Student: Which surface of the target does the binder cover?

Tutor: A patch of strands and adjoining loops on a Tenacibaculum protein, the secretion system C-terminal sorting domain-containing protein. The structures we discuss, and every gain, loss or neutral effect, are computational estimates rather than measurements.

Student: The target sequence is: MVLSAFGVVIIENCACDATLSVGGGVLTKQKSPKLYQNIPNPFSSTSTIKYFLPHDINSAYMIFTNTVGKIISKINLEDRGEVELNINSDKLPVGVYHNTLIINNKKVDSKRMIIK

The starting minibinder, of 64 residues, is: SLPNMSERELQVLLYVEAAEEIKEAGGDPVAEIEARILANHPMEEEDNRLLYNEAMAKIRKMVQ

Here is the predicted structure of the unmutated complex.
């Protein structure tokens, strides 16, 4: 298995790739966090949530809620960079849900997800 | 120095944010969130009573 989104991160200045750890005396800003809509959506059994987490954050969670905002699942997000999360609806009723990205104890984004 | 949030703390955060949205929409955030909590979190469990108290204290402050 190839290392997924986790490894040495080379910020857009590719000319310093070989020196990420040493020649990188210049601190480059990480890209902003990103949460993508799950695909497929709606879905009947499985779906994939893509997201990007910069390396300079302390904590991240994916929080799944029902329509009234009750948390039904919480996932600690340990990986950084480009990540895919595979989700399964087998134990959830048909309906509308939300998945919310929390970074450093603050809501960053939320997507509506529909289980059919 | 930035501890991970517990599930109860995260739930409080989400109810407070929902309350802000209700308030901005001209609704009654105290009444609406209280109804959601009581309907979806059985008060027989101590953790749910703590959730209720923490969330409602913050939401009542928001509308003062």
């Amino acid at each position: 298995m190839v290392l997924s989104a986790f490894g040495v991160v080379i910020i857009e200045n590719c000319a310093c790739d070989a020196t990420l750890s040493v020649g990188g005396g210049v601190l480059t800003k990480q890209k902003s966090p990103k949460l993508y809509q799950n695909i497929p959506n709606p879905f009947s059994s499985t779906s994939t949530i893509k997201y990007f987490l910069p390396h300079d954050i302390n904590s991240a969670y994916m929080i799944f809620t029902n329509t009234v905002g009750k948390i039904i699942s919480k996932i600690n997000l340990e990986d950084r960079g480009e990540v895919e999360l595979n989700i399964n609806s087998d134990k959830l009723p048909v309906g509308v849900y939300h998945n919310t990205l929390i970074i450093n104890n603050k809501k960053v984004d939320s997507k509506r997800m529909i289980i059919k | 120095s930035l501890p991970n949030m517990s599930e109860r703390e995260l739930q409080v955060l989400l109810y407070v944010e929902a309350a802000e949205e209700i308030k901005e929409a001209g609704g009654d955030p105290v009444a609406e969130i209280e109804a959601r909590i009581l309907a979806n979190h059985p008060m027989e469990e101590e953790d749910n009573r703590l959730l209720y108290n923490e969330a409602m204290a913050k939401i009542r402050k928001m509308v003062q």

How do they meet?

Tutor: The binder's opening loop lies against target Y61, K74 and N105. Helix 1 crosses target I71 and reaches K107, while helix 2 and the following loop meet target V68 and K70. Each mutant is made from, and compared with, the best binder so far, called the reference.

Student: Binder M5 makes backbone hydrogen bonds to target Y61 and K74, as N40 in helix 2 does to target K70. Does M5→W + N40→E make the association less stable?

Tutor: Yes, far less stable in the prediction. No reliable bound arrangement emerges. Tryptophan may crowd the opening loop, but the two mutations cannot be separated.

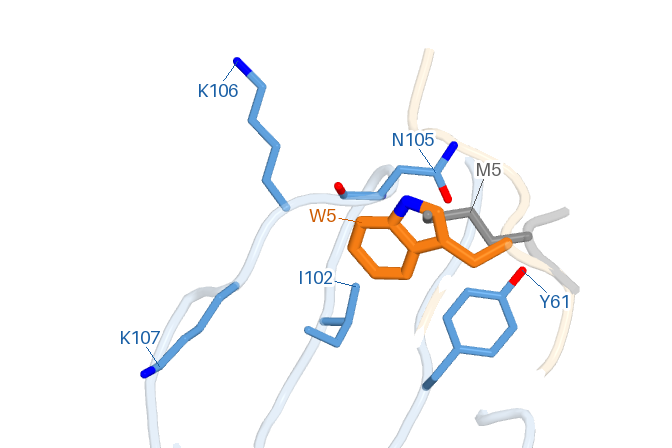
M5→W overlaid on the reference pose, with the old side chain gray, the new one orange, and target residues including Y61 and N105 blue. Dashes in these pictures mark polar contacts in a single prediction; the discussion ignores those that don't recur across predictions.

Student: Binder P3 grazes target N105. In helix 1, L10 rests on target Y61 and K74, and Q11 hydrogen-bonds to the target backbone at G69 and I71. What's the likely effect of P3→A + L10→Y + Q11→P?

Tutor: Likely a large loss in binding, with no trustworthy placement. Proline removes the glutamine's hydrogen-bonding amide and may distort the helix, though the other mutations could contribute.

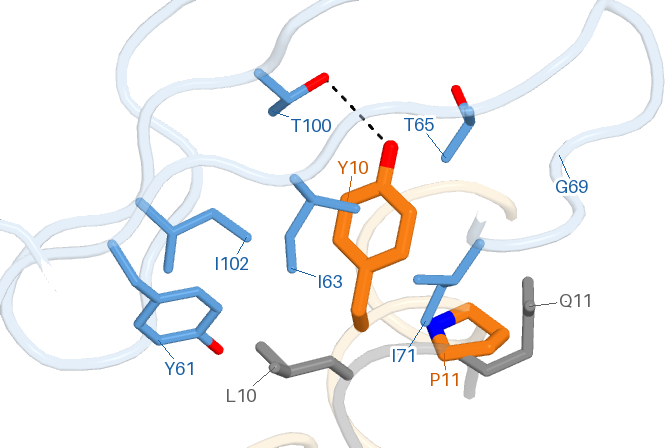
L10→Y + Q11→P near target Y61, I63, G69 and I71.

Student: In the binder's loops, L2 touches target N58 and N104, and H41 touches target K70. Does L2→P + H41→Y show enhanced affinity over the reference?

Tutor: No, predicted affinity is comparable, so neither is kept. P2 only brushes the target, Y41 still meets target K70, and binder N40 loses its bond to that lysine. Both mutated positions seem to tolerate some change.

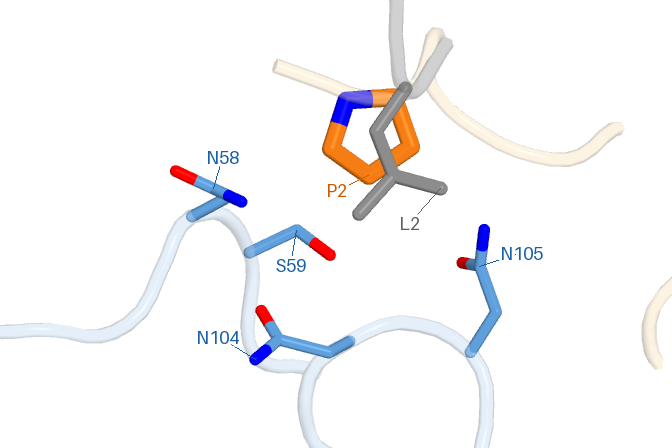
L2→P near target N58, N104 and N105.

Student: In helix 1, Y15 lies on target G69 and E21 skims target K107. If we swap in Y15→H + E21→Q + H41→Y, does the binder hold on any differently?

Tutor: Yes, it is predicted to lose hold, and its position becomes uncertain. H41→Y is tolerated in the previous mutant, so suspicion falls on the helix mutations.

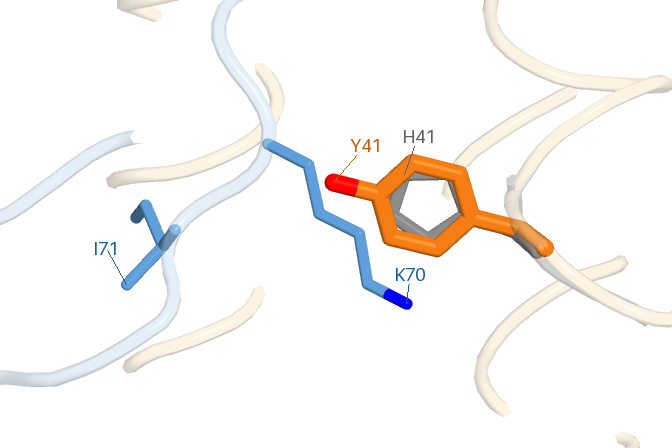
H41→Y overlaid on the reference pose, near target K70 and I71.

Student: Next to Y15, binder L14 sits against target I71. Does L14→H + Y15→F make the association less stable?

Tutor: Yes, the computed association is much less stable, with no dependable pose. A polar histidine plausibly suits the target's isoleucine poorly, although its effect is not isolated.

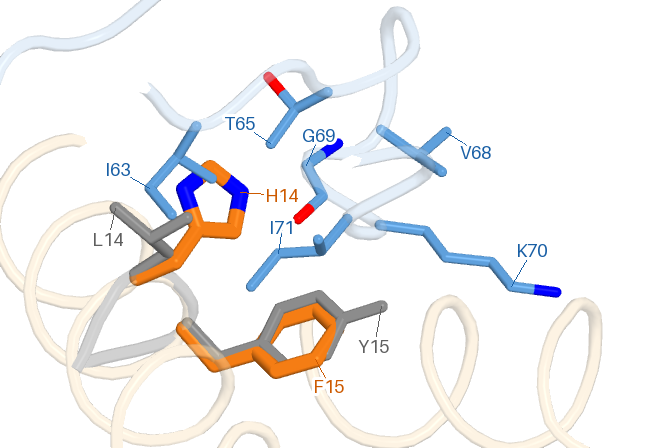
L14→H + Y15→F overlaid on the reference pose, near target I63, G69 and I71.

Student: What's the likely effect of L2→N + Q11→N, changing the leucine on target N58 and N104 and the glutamine bonded to the target backbone?

Tutor: Likely a loss in binding, and the new contacts are unresolved. Asparagine keeps the amide but is one carbon shorter than glutamine, so it may fall short of target G69 and I71.

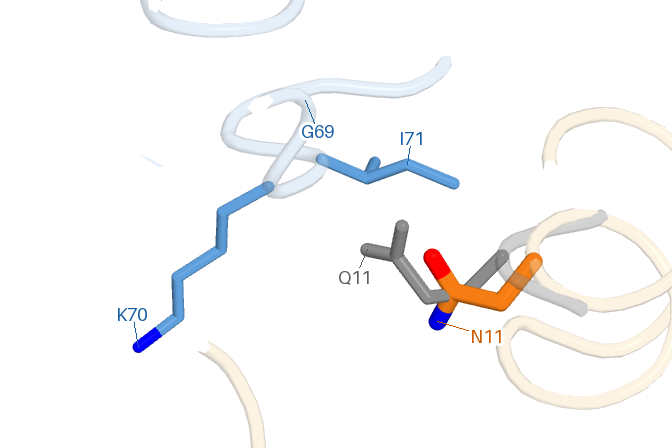
Q11→N near target G69, K70 and I71.

Student: E17 in helix 1 leans on target K107. Does E17→D show enhanced affinity over the reference?

Tutor: Yes, predicted affinity is enhanced, and this becomes the reference. D17 keeps the contact and adds a salt bridge to target K107, probably because the shorter side chain positions its charge better. Binder L14 also gains contact with target I63, and binder N40 with target K70.

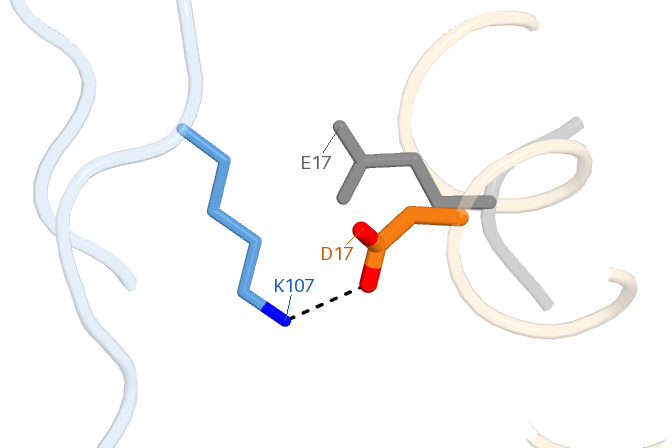
E17→D beside target K107.

Student: Along helix 1, L10 touches target Y61 and K74, L13 grazes target I102, N105 and K107, and K23 has no lasting contact. With L10→I + L13→F + K23→L, does the binder hold on differently?

Tutor: Yes, it loses hold in the model. I10 also reaches target I63 and I71, and F13 presses on target I102 and K107. However, binder L14 loses its packing against target I63, as does binder D17 against target K107. The new contacts may displace more useful ones.

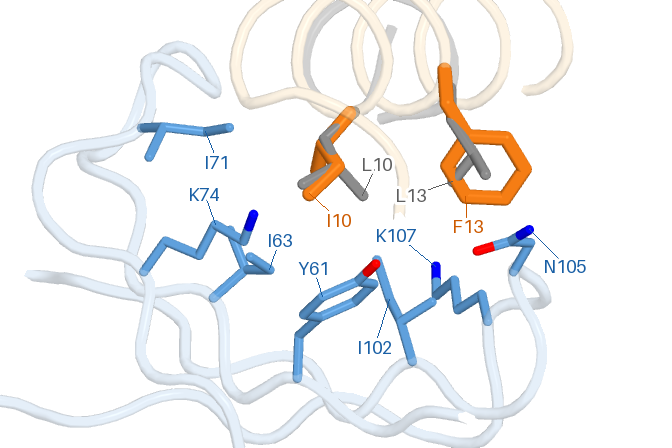
L10→I + L13→F near target Y61, I63, I102 and K107.

Student: Does L13→F alone, replacing that lightly touching leucine, make the association less stable?

Tutor: Yes, predicted stability falls. F13 meets target I102, K106 and K107, while binder L14 and D17 lose the same packing as before, and binder N40 leaves target K70. The ring probably crowds its neighbours' contacts, which could explain the previous mutant too.

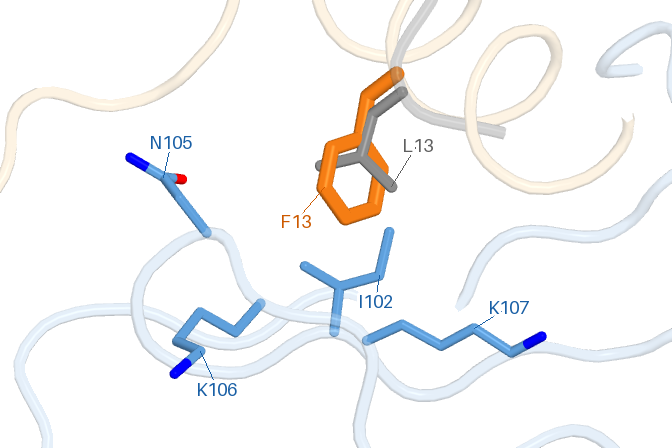
L13→F near target I102, K106 and K107.

Student: R36 in helix 2 now rests on target V68, and binder H41 on target K70. What's the likely effect of R36→H + H41→W?

Tutor: Likely a gain in binding, and both are carried forward. H36 touches target V68 and hydrogen-bonds to its backbone, while W41 lies against target K70. That bond, or a broader ring along the lysine's carbon chain, may outweigh some packing lost by binder Q11, L14 and Y15.

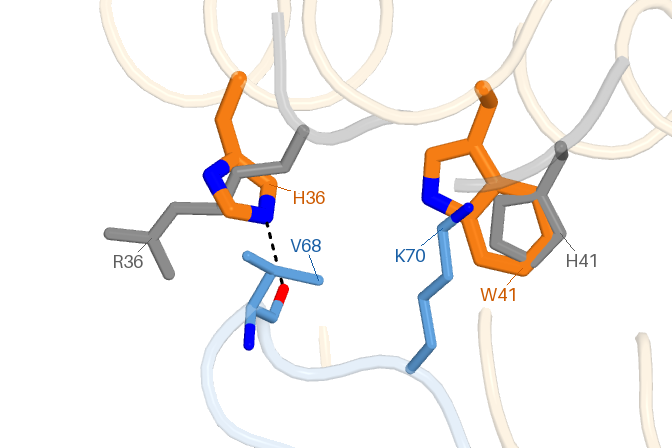
R36→H + H41→W beside target V68 and K70.

Student: Binder Q11 still bonds to target G69 and I71, and binder E21 now forms a salt bridge with target K107. Does Q11→M + E21→F enhance affinity?

Tutor: No, computed affinity is greatly diminished, and no convincing complex forms. Neither hydrophobic replacement can reproduce those polar interactions, which is the probable cost.

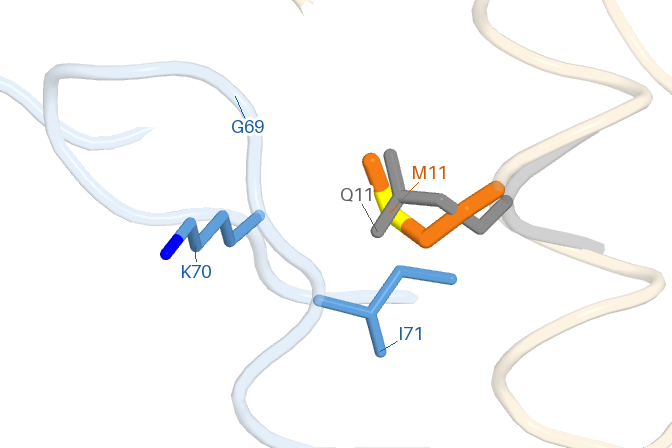
Q11→M overlaid on the reference pose, near target G69, K70 and I71.

Student: Binder L2 touches target N104, and binder L10 nestles among target Y61, I63 and K74. Does swapping in L2→N + L10→P change the binder's hold?

Tutor: Yes, its predicted hold weakens. N2 has no stable contact and P10 misses target I63, which binder L14 picks up. The binder shifts, and its M5 loses the backbone bonds to target Y61 and K74. Proline may disturb helix 1 and the loop before it.

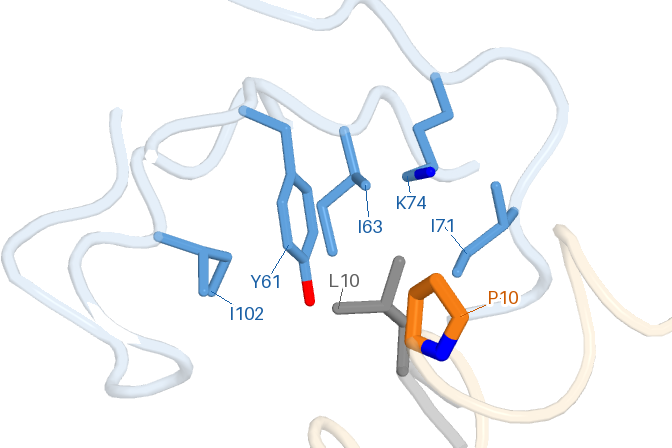
L10→P near target Y61, I63 and K74.

Student: E7, early in helix 1, lies against target I71. Does E7→D make the association less stable?

Tutor: No, modelled stability is about the same, and the reference stays. D7 trades that contact for a salt bridge with target K74, apparently an even exchange.

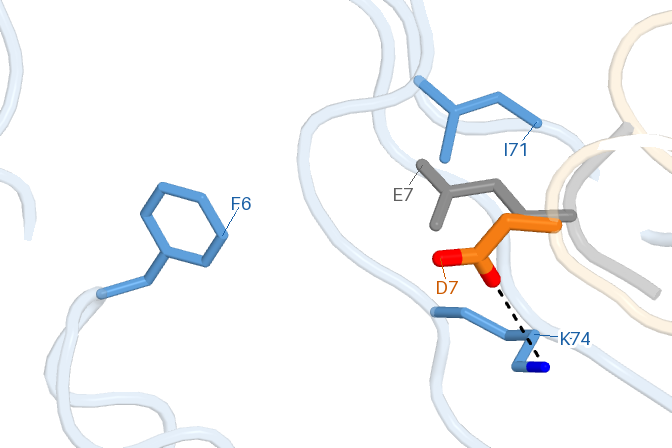
E7→D near target F6, I71 and K74.

Student: What's the likely effect of L2→R + L10→R, at the leucines on target N104 and on target Y61, I63 and K74?

Tutor: Likely a large loss in binding, with no credible pose. R10 would bring a positive charge into a largely hydrophobic spot beside a target lysine, which seems the likelier problem.

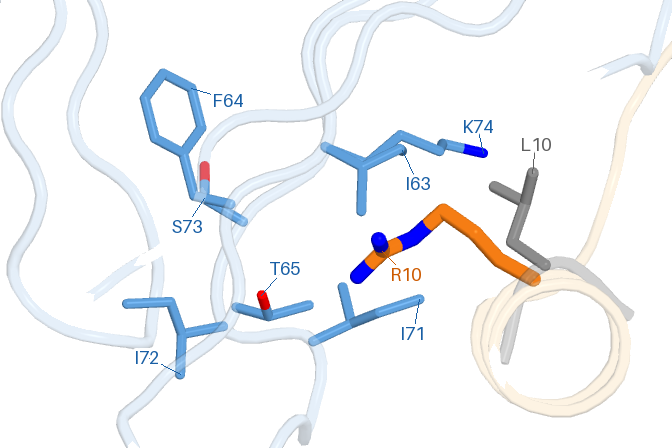
L10→R overlaid on the reference pose, near target I63, I71 and K74.

Student: Binder L2 still touches target N104, and binder K23 has no steady partner. Does L2→T + K23→L show enhanced affinity over the reference?

Tutor: Yes, enhanced in the prediction, so both are kept. T2 just brushes target N105, and L23 remains without a partner. The pose shifts: binder P3 and M5 make backbone bonds to target N105, and binder E7 pairs with target K74. Binder M5 gives up its bonds to target Y61 and K74, and binder H36 its bond to target V68. These trades don't clearly explain the gain.

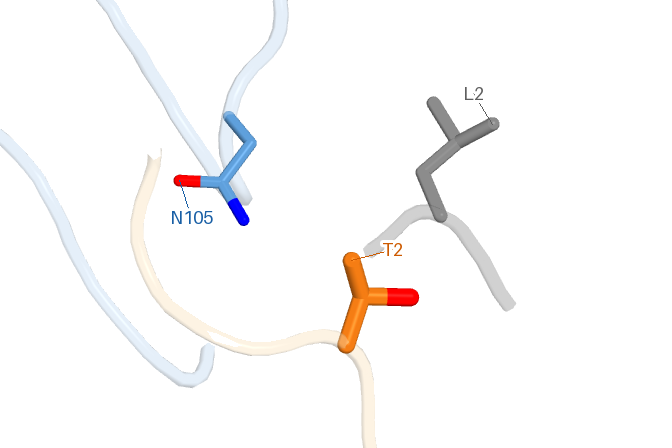
L2→T near target N105, with the old binder overlaid on the new pose.

Student: Now binder T2 skims target N105, E7 pairs with target K74, and Y15 covers target V68, G69 and K70. With T2→P + E7→D + Y15→F, does the binder hold on differently?

Tutor: Yes, it is expected to hold on better, and becomes the reference. P2 grazes target N58, D7 keeps the salt bridge, and F15 has no persistent contact. The binder shifts, losing its backbone bonds to target N105 and the bond from its N4 to target Y61. Binder M5 regains its bonds to target Y61 and K74 and rests against the tyrosine. That reseating may help, but no single mutation can be credited.

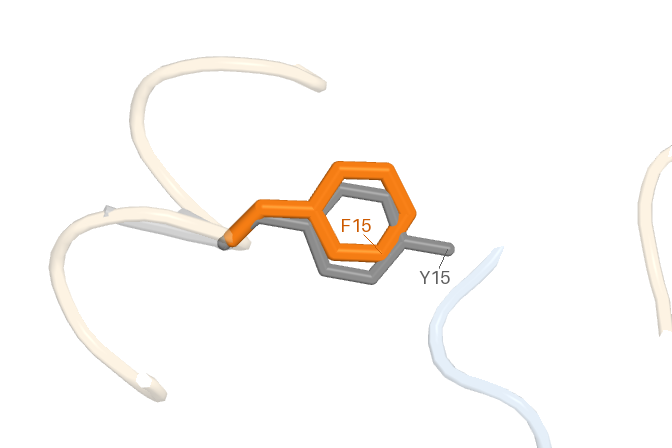
Y15→F with the old binder overlaid on the new pose and no target residue near enough to draw.

Student: Binder N4 lightly touches target Y61 and N76, Q11 bonds to the target backbone, and L14 sits on target I71. Does N4→H + Q11→R + L14→M make the association less stable?

Tutor: Yes, much less stable by prediction, and the binder cannot be placed reliably. Every mutant replacing Q11 fares worse, suggesting that its hydrogen bonds matter, though it never changes alone.

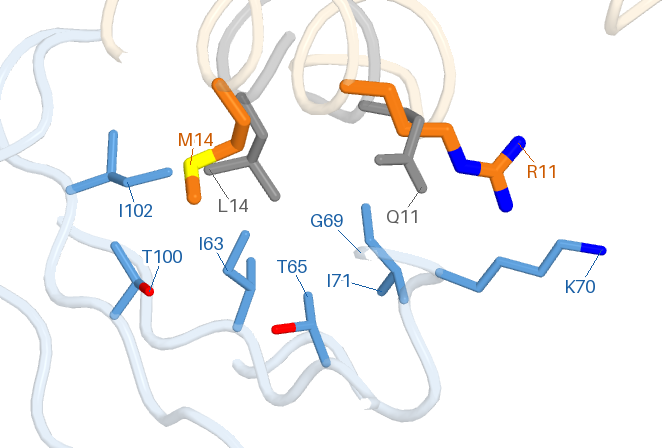
Q11→R + L14→M near target I63, G69 and I71.

Student: Binder D7 pairs with target K74, H36 again bonds to target V68, and W41 lies on target K70. What's the likely effect of restoring the starting residues with D7→E + H36→R + W41→H?

Tutor: Likely a large loss in binding. In a shifted pose, E7, R36 and H41 touch target I71, V68 and K70 respectively, without the salt bridge or hydrogen bond. Packing is both gained and lost elsewhere. The result fits the earlier benefit of H36 and W41 together.

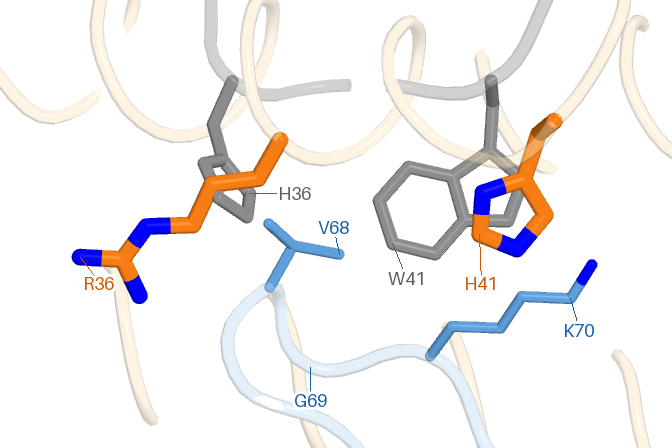
H36→R + W41→H near target V68, G69 and K70.

Student: Which design is best overall?

Tutor: The one carrying L2→P + E7→D + Y15→F + E17→D + K23→L + R36→H + H41→W. It is predicted to bind far better than the start, with a confidently modelled interface.

Its sequence is: SPPNMSDRELQVLLFVDAAEEILEAGGDPVAEIEAHILANWPMEEEDNRLLYNEAMAKIRKMVQ

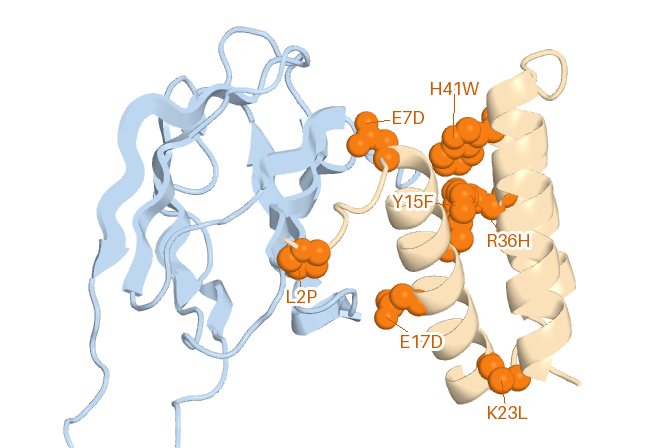
The whole final complex, with the target pale blue, the binder pale orange and side chains that differ from the start as orange spheres.

Student: What does this target want from a binder?

Tutor: The predictions favor a hydrophobic centre with polar anchors. Binder leucines 10, 13 and 14 cover target Y61, I63, I71 and I102. Binder M5 bonds through its backbone to target Y61 and K74, and glutamine at 11 reaches the target backbone at G69 and I71.

Around that centre, they favor acids facing lysines: binder D17 and E21 at target K107, and binder D7 at target K74, though only D17 shows a gain by itself. They also favor binder H36 and W41, as a pair, against target V68 and K70.

They argue against a bulky ring at binder position 13 and, less directly because those mutations come in groups, against proline within helix 1, positive charge at 10, a polar residue at 14, or replacing Q11.